# Side-chain replacements in a minibinder against RsbW

The target is the bacterial serine-protein kinase RsbW.

Target sequence: MKTDFEIQVRTEPRLLHSIRGLVWRYVRAAGFEEDRADEVVLAVDEACTNSMRHSYCHRDDAVLRLTLGCTEHWLEIEVHDDGEPAPAECLVRKELVAPNLDDLRPGGLGVQLIYRVFDEVEFAPGIERGNRVRMRLIRPAA

Starting binder sequence: DDIRDALKGLSQDDYEDFKDRLEEIVEKLKDIDERAYYRLKFALNNPDILEMVEQYEPEERARVLAYFFLR

Predicted starting complex, target first:
Amino acid sequence: MKTDFEIQVRTEPRLLHSIRGLVWRYVRAAGFEEDRADEVVLAVDEACTNSMRHSYCHRDDAVLRLTLGCTEHWLEIEVHDDGEPAPAECLVRKELVAPNLDDLRPGGLGVQLIYRVFDEVEFAPGIERGNRVRMRLIRPAA
Amino acid sequence: DDIRDALKGLSQDDYEDFKDRLEEIVEKLKDIDERAYYRLKFALNNPDILEMVEQYEPEERARVLAYFFLR
Repeated sequence: MKTDFEIQVRTEPRLLHSIRGLVWRYVRAAGFEEDRADEVVLAVDEACTNSMRHSYCHRDDAVLRLTLGCTEHWLEIEVHDDGEPAPAECLVRKELVAPNLDDLRPGGLGVQLIYRVFDEVEFAPGIERGNRVRMRLIRPAA
Repeated sequence: DDIRDALKGLSQDDYEDFKDRLEEIVEKLKDIDERAYYRLKFALNNPDILEMVEQYEPEERARVLAYFFLR
């Protein structure tokens, strides 16, 4: 896999706007239509937000690393951080179920949105430190 | 809060009218709240999510959308 972009980003939420723009343009250039690019931006936004959350226990100099690359057949996006490893149970793919509005539970769709948008997803929390998520899409036929 | 208030207007008995109103709300969010825009646009583009929302009473649909997409 040839990496086209490797970007180190401070874990400040205001920077997500710039990340969204880069990802959207990159995904569009890879041949995906606008609605699909919007979905990819959503999923990457969730992944970056998770990395910022993983770094809450660290100093204000915490960063995340975003990589974008593609081959003839795949588009790949990875998000890396050096924060607290995410618990494995939080990374499990779950079916979307209609909630009982009288018994709403905490938690939402963040990780599940990533699984729904990308064709392949690999979460790799570190043993003692760090997290990585690799997200891949099959590119449209030319 | 303003987004949640706008979603409360989604109590239309006719499901096609509900979808049309949600589209209008989402398009206005693009320049107001990017995160909400992408999340609610995702709901519009995923028929299984909209079908699940349809099963709720019209007055409950805003709560379902807010629960999944606005927290």

All structures and effects on binding described here come from computation, not from experiment.

## Round 1: R35E and N46L

With R35E and N46L, the modelled interaction gets much weaker. In the parent sequence, binder Arg35 in helix 3 forms a salt bridge with target Glu46, and binder loop residue Asn46 hydrogen-bonds to target Arg116. The variant cannot be placed reliably. Glutamate may repel the target's acid, and a leucine side chain cannot hydrogen-bond, so either replacement could be responsible.

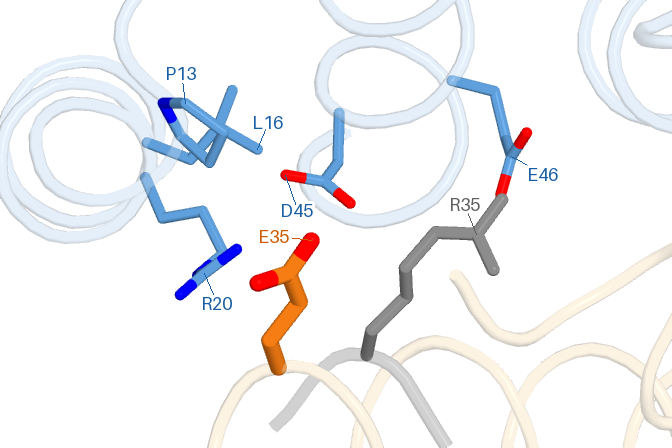
R35E, with the old side chain in gray, the new one in orange, and target residues including Arg20, Asp45 and Glu46 in blue. Throughout, dashed lines are the polar contacts of just the one model drawn; the text counts only contacts that most of the models share.

## Round 2: E34S and D48E

The pair E34S and D48E is predicted to be damaging. Binder Glu34 hydrogen-bonds to target His17 and pairs with target Arg20, whereas the short serine only grazes that arginine. In binder helix 4, Asp48 forms a salt bridge with target Arg116, but glutamate finds no lasting partner here despite having the same charge.

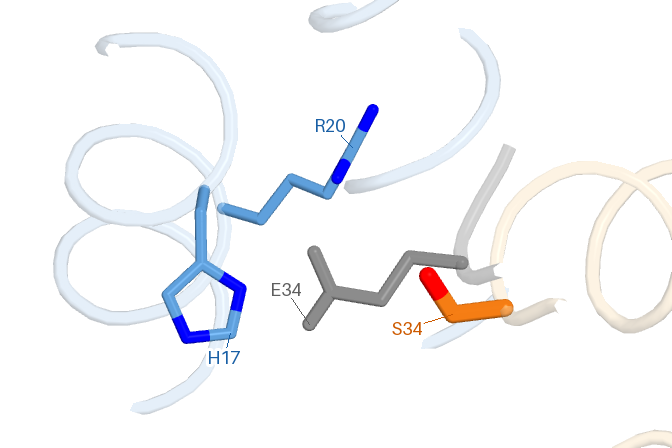
E34S beside target His17 and Arg20.

## Round 3: Y37R and D48W

The predicted effect of Y37R with D48W is strongly negative. Binder Tyr37 only brushes target Asp38, while binder Asp48 supplies the salt bridge to target Arg116. Trading that acid for a bulky, neutral ring is a plausible cause, but the variant has no dependable bound structure to confirm it.

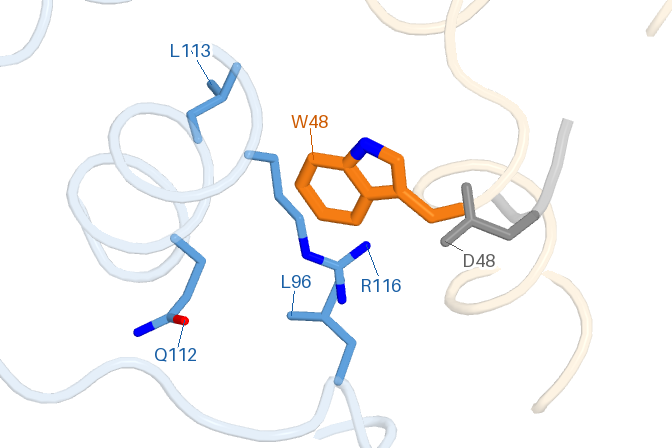
D48W with target Leu96, Gln112, Leu113 and Arg116.

## Round 4: E34N and R39A

Together, E34N and R39A are predicted to be tolerated, with no clear gain, so the parent sequence stays. Binder Asn34 gives up the salt bridge but hydrogen-bonds to target His17 and Arg20. Binder Ala39 still touches target Leu42, though it loses the arginine's pairing with target Glu46. These charges seem dispensable, although new backbone hydrogen bonds from binder helix 5 may compensate.

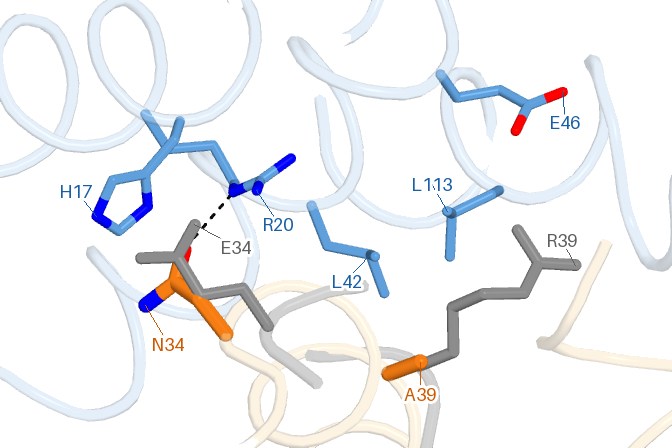
E34N and R39A with target His17, Arg20, Leu42 and Glu46.

## Round 5: Y38R and Y56F

A variant carrying Y38R and Y56F is far inferior by the score. Binder Tyr38 lies against target Arg20, Asp38, Val41 and Leu42, and binder Tyr56 hydrogen-bonds to the backbone of target Pro99. No trustworthy complex emerges for the variant. The new arginine may be repelled by target Arg20, while phenylalanine lacks tyrosine's hydrogen-bonding hydroxyl.

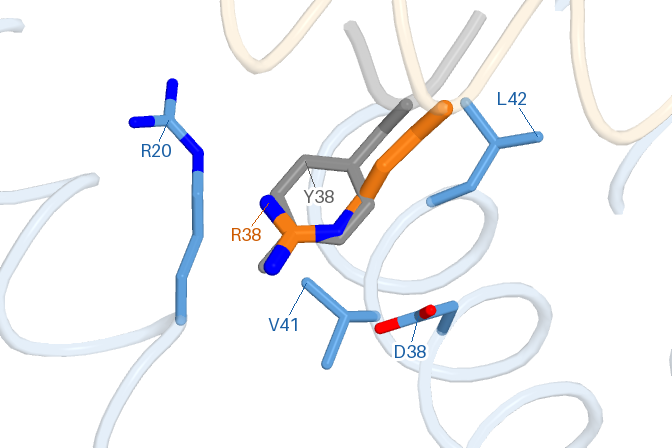
Y38R among target Arg20, Asp38, Val41 and Leu42.

## Round 6: F42L and Y56K

Combining F42L with Y56K is predicted to be severely damaging. Binder Phe42 nestles among target Glu39, Leu42, Leu113, Arg116 and Val117, and binder Tyr56 covers target loop residues Ala98, Pro99 and Leu101. The variant's placement is uncertain, but a smaller leucine and a flexible, charged lysine probably cannot reproduce the broad packing of these rings.

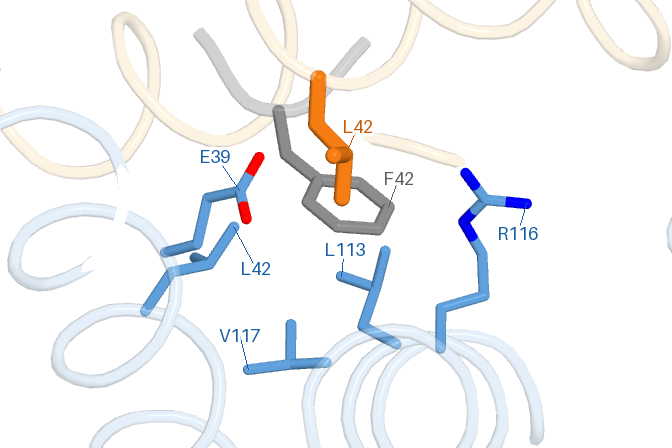
F42L with target Glu39, Leu42, Leu113, Arg116 and Val117.

## Round 7: Y38I and F68V

After Y38I and F68V, the modelled interaction gets weaker. Of the tyrosine's partners, binder Ile38 keeps only target Asp38. In binder helix 5, Val68 retains target Leu109 but no longer reaches target Pro99. The salt bridge from binder Arg35 to target Glu46 also disappears. Both β-branched residues appear to cover too little of their sites.

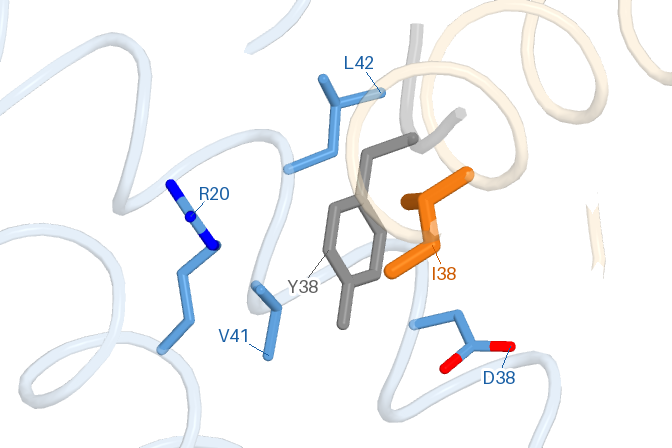
Y38I next to target Arg20, Asp38, Val41 and Leu42.

## Round 8: Y38E and Y67F

Y38E and Y67F have a large negative predicted effect. Binder Glu38 gains a salt bridge to target Arg20, but sits near the like charge of target Asp38 and abandons target Val41 and Leu42. Binder Glu34 meanwhile loses its bonds to target His17 and Arg20. Binder Phe67 stays on the target loop, without the tyrosine's contact with Pro99 or its hydrogen bond to the Arg105 backbone. The new ion pair seems a poor return for these losses.

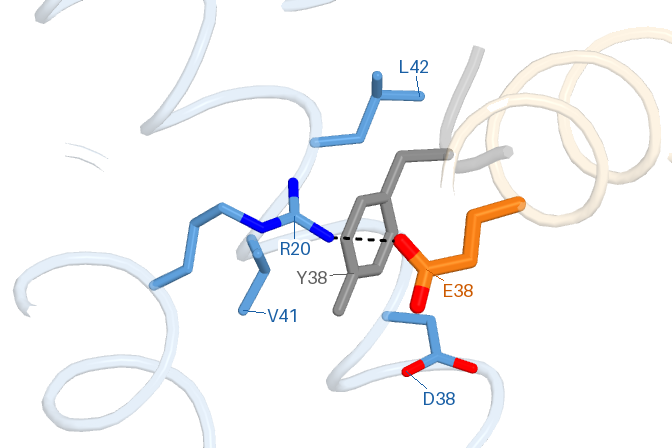
Y38E with target Arg20, Asp38, Val41 and Leu42.

## Round 9: F42E and M52L

By the score, the design with F42E and M52L is greatly inferior. Its position on the target is unresolved. Replacing binder Phe42 with glutamate would put a charge against target Leu42, Leu113 and Val117, near the acidic target Glu39. That looks costlier than altering binder Met52, which rests on target Ala98, although the effects are not separated.

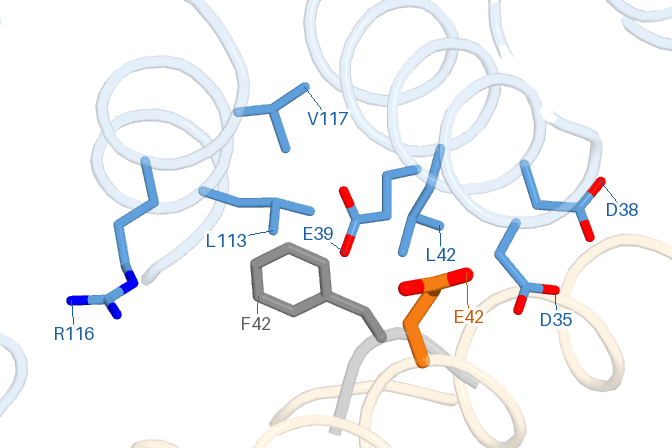
F42E amid target residues including Glu39, Leu42, Leu113 and Val117.

## Round 10: D48E and Y67S

The modelled interaction weakens with D48E and Y67S. This time binder Glu48 keeps the salt bridge to target Arg116 and also reaches target Leu96, but binder Asn46 loses its hydrogen bond to that arginine, as it does in round 2. Binder Ser67 touches target Leu104 and gives up target Pro99 and Arg105. Either loss could contribute.

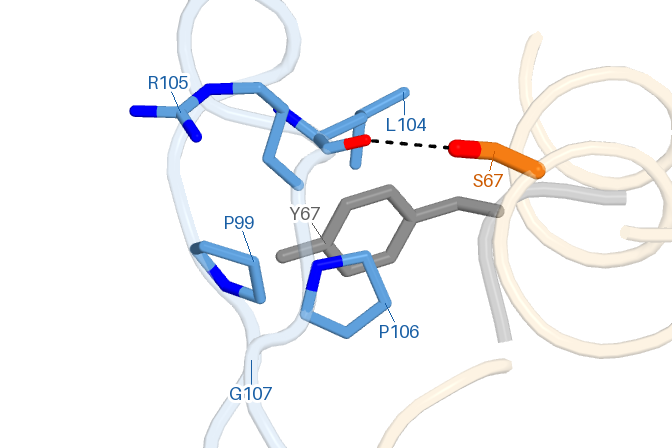
Y67S by target residues including Pro99, Leu104 and Arg105.

## Round 11: E34F and F68Y

Introducing E34F and F68Y is predicted to be highly damaging. Binder Phe34 leans on target Arg20 and Val41 without the glutamate's polar bonds, and binder Tyr38 loses those same partners, which suggests that the rings compete for space. Binder Tyr68 preserves the contacts with target Pro99 and Leu109, so any cost of its hydroxyl is not evident.

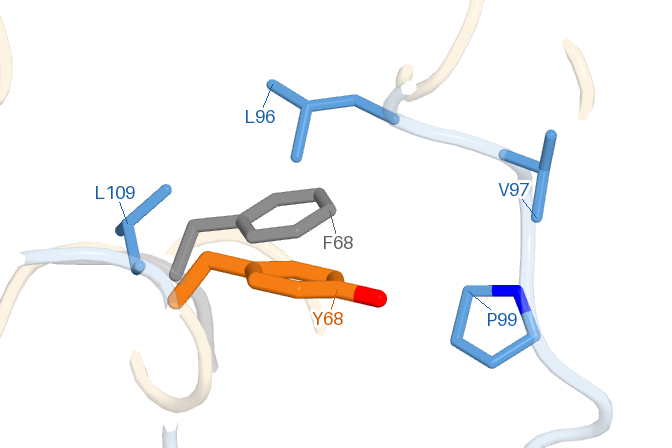
F68Y with target Leu96, Val97, Pro99 and Leu109.

## Round 12: N46D and Y67V

N46D and Y67V leave the modelled interaction about as strong as before, and neither is carried forward. Binder Asp46 turns the hydrogen bond with target Arg116 into a salt bridge. Binder Val67 keeps only target Leu104, losing target Pro99 and Arg105. Either the tyrosine matters less than its contacts suggest, or the new charge pair offsets its removal.

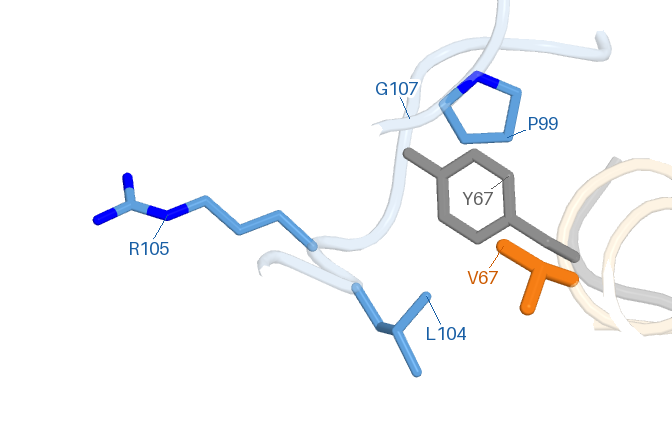
Y67V alongside target Pro99, Leu104, Arg105 and Gly107.

## Round 13: N45L and R71N

With N45L and R71N, the modelled interaction gets stronger, and both enter the parent sequence. Binder Asn45 hardly reaches target Asp35 and Glu39, whereas leucine settles against both, perhaps using the carbon portions of these acids. Binder Asn71 loses the arginine's hold on target Gly107 and finds no stable substitute. Better packing along binder helix 3 is a reasonable explanation, but neither replacement is tested alone.

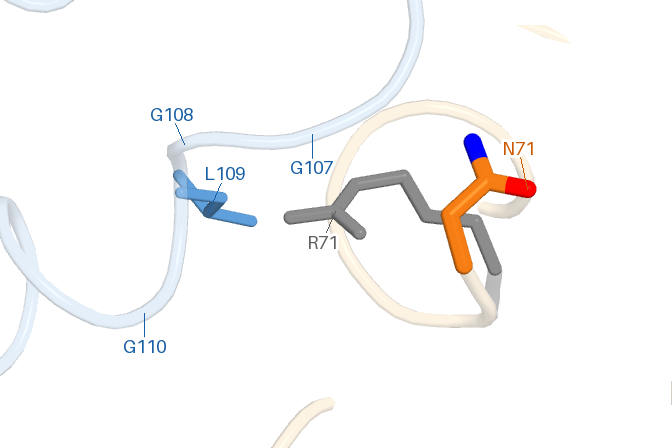
R71N with target Gly107, Gly108, Leu109 and Gly110.

## Round 14: R39D and Y67I

Against the new parent sequence, R39D with Y67I is far inferior by the score. No convincing binding arrangement is found. Binder Arg39 pairs with target Glu46, so aspartate there probably brings repulsion that the alanine of round 4 avoids. Binder Ile67 may also fit the target loop around Leu104 poorly, though the similar valine is tolerated in round 12.

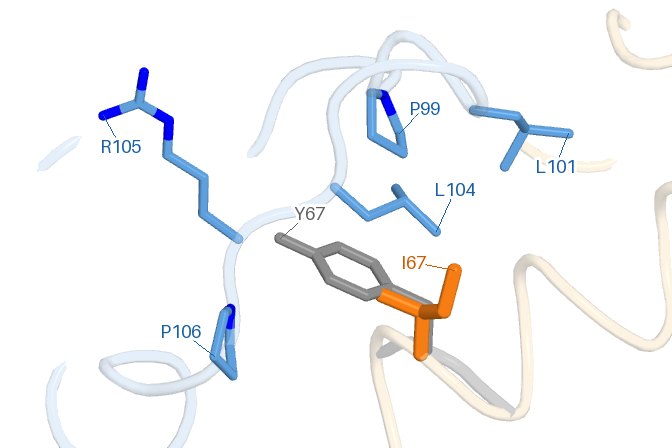
Y67I, overlaid on the earlier design's pose, with target residues including Pro99, Leu104 and Arg105.

## Round 15: E34Y and E60I

For E34Y with E60I, the predicted effect is sharply negative. The variant's contacts cannot be assigned with confidence. Tyrosine removes the charge that binder Glu34 offers target Arg20, and may crowd the site as phenylalanine seems to in round 11. A cost from replacing binder Glu60, which lies against target Leu101, cannot be excluded.

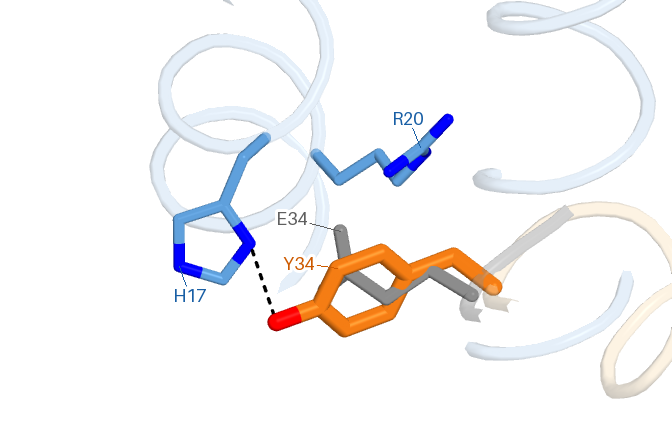
E34Y near target His17 and Arg20.

## Round 16: R35L and E60N

The predicted effect of R35L and E60N is roughly neutral, and the parent sequence is unchanged. Binder Arg35 pairs with target Glu46 but also lies near target Arg53, so leucine may remove an attraction and a repulsion together. It only skims target Arg20, Leu42 and Asp45. Binder Asn60 maintains the contact with target Leu101.

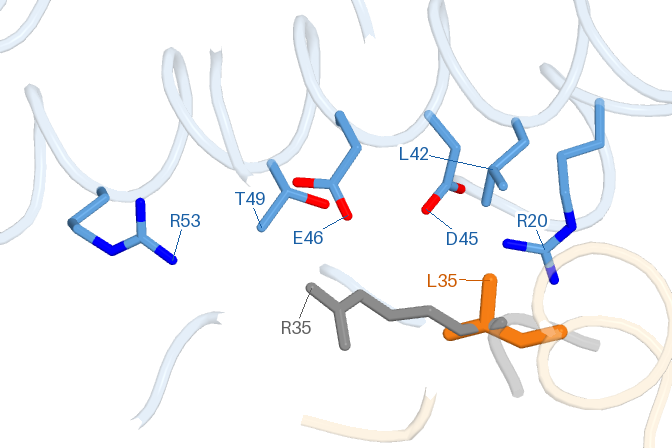
R35L with target residues including Arg20, Leu42, Glu46 and Arg53.

## Round 17: Q12S and F68L

The pair Q12S and F68L is predicted to be advantageous and joins the parent sequence. Binder position 12, in a loop, has no persistent target partner before or after. Binder Leu68 touches target Pro99 and Leu109 as phenylalanine does, while binder Met52 exchanges target Val97 for Pro99. Leucine may fit this target loop more comfortably, but the contacts do not clearly explain the gain.

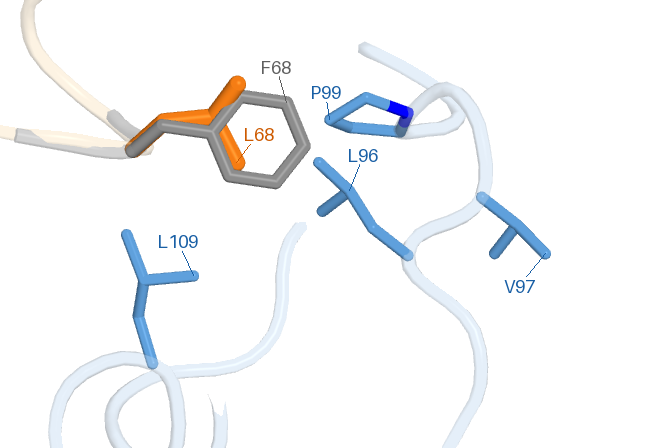
F68L beside target Leu96, Val97, Pro99 and Leu109.

## Round 18: K41M and L68I

K41M and L68I make the modelled interaction much weaker and are not kept. Binder Lys41 forms salt bridges with target Asp35 and Asp38, whereas neutral methionine makes only glancing contact with the latter. Binder Ile68 still meets target Pro99 and Leu109. Lost charge pairing is the likelier cause, though isoleucine's β-branched shape may contribute.

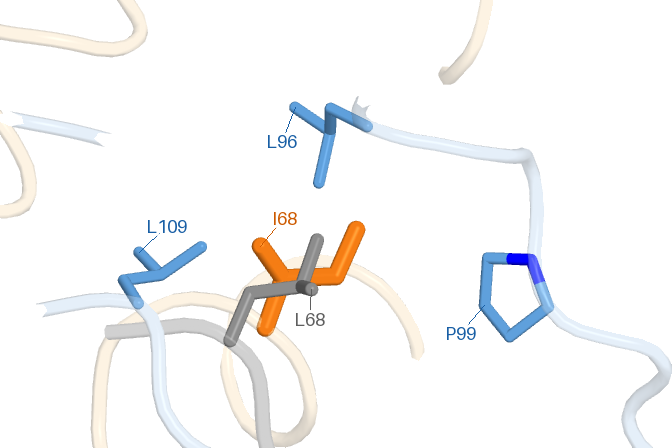
L68I with target Leu96, Pro99 and Leu109.

## The resulting design

The best design comes from round 17 and carries Q12S, N45L, F68L and R71N. By the score, it is far superior to the starting binder.

Final sequence: DDIRDALKGLSSDDYEDFKDRLEEIVEKLKDIDERAYYRLKFALLNPDILEMVEQYEPEERARVLAYLFLN

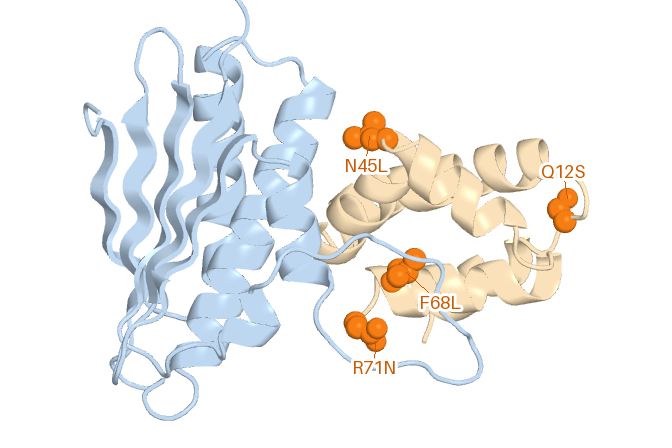
The whole final complex, with the target in pale blue, the binder in pale orange and the side chains that differ from the start as orange spheres.

## What RsbW wants from a binder

Every round changes a pair of residues, so preferences at single positions are inferences. Against the target's helices, the predictions favor aromatic Tyr38 and Phe42 on binder helix 3, around target Leu42, with binder Leu45 extending the packing. Polar partners surround this core: binder Lys41 for target Asp35 and Asp38, glutamate or asparagine at binder position 34 for target His17 and Arg20, and binder Asp48 with Asn46 or Asp46 for target Arg116.

Along the target stretch from Leu96 to Leu109, the predictions favor a largely hydrophobic binder surface made of Ile49, Met52, Tyr56, Val64, Tyr67, Leu68 and Phe69. Valine can be tolerated at binder position 67, at least alongside Asp46, and binder Arg35 or Arg39 can give way to a neutral residue.

The binder changes to avoid, going by these predictions, are acids at 35 or 39 facing target Glu46, aromatic rings at 34, larger residues at 48, loss of the positive charge at 41, and smaller or charged substitutes for the rings at 38, 42 and 56.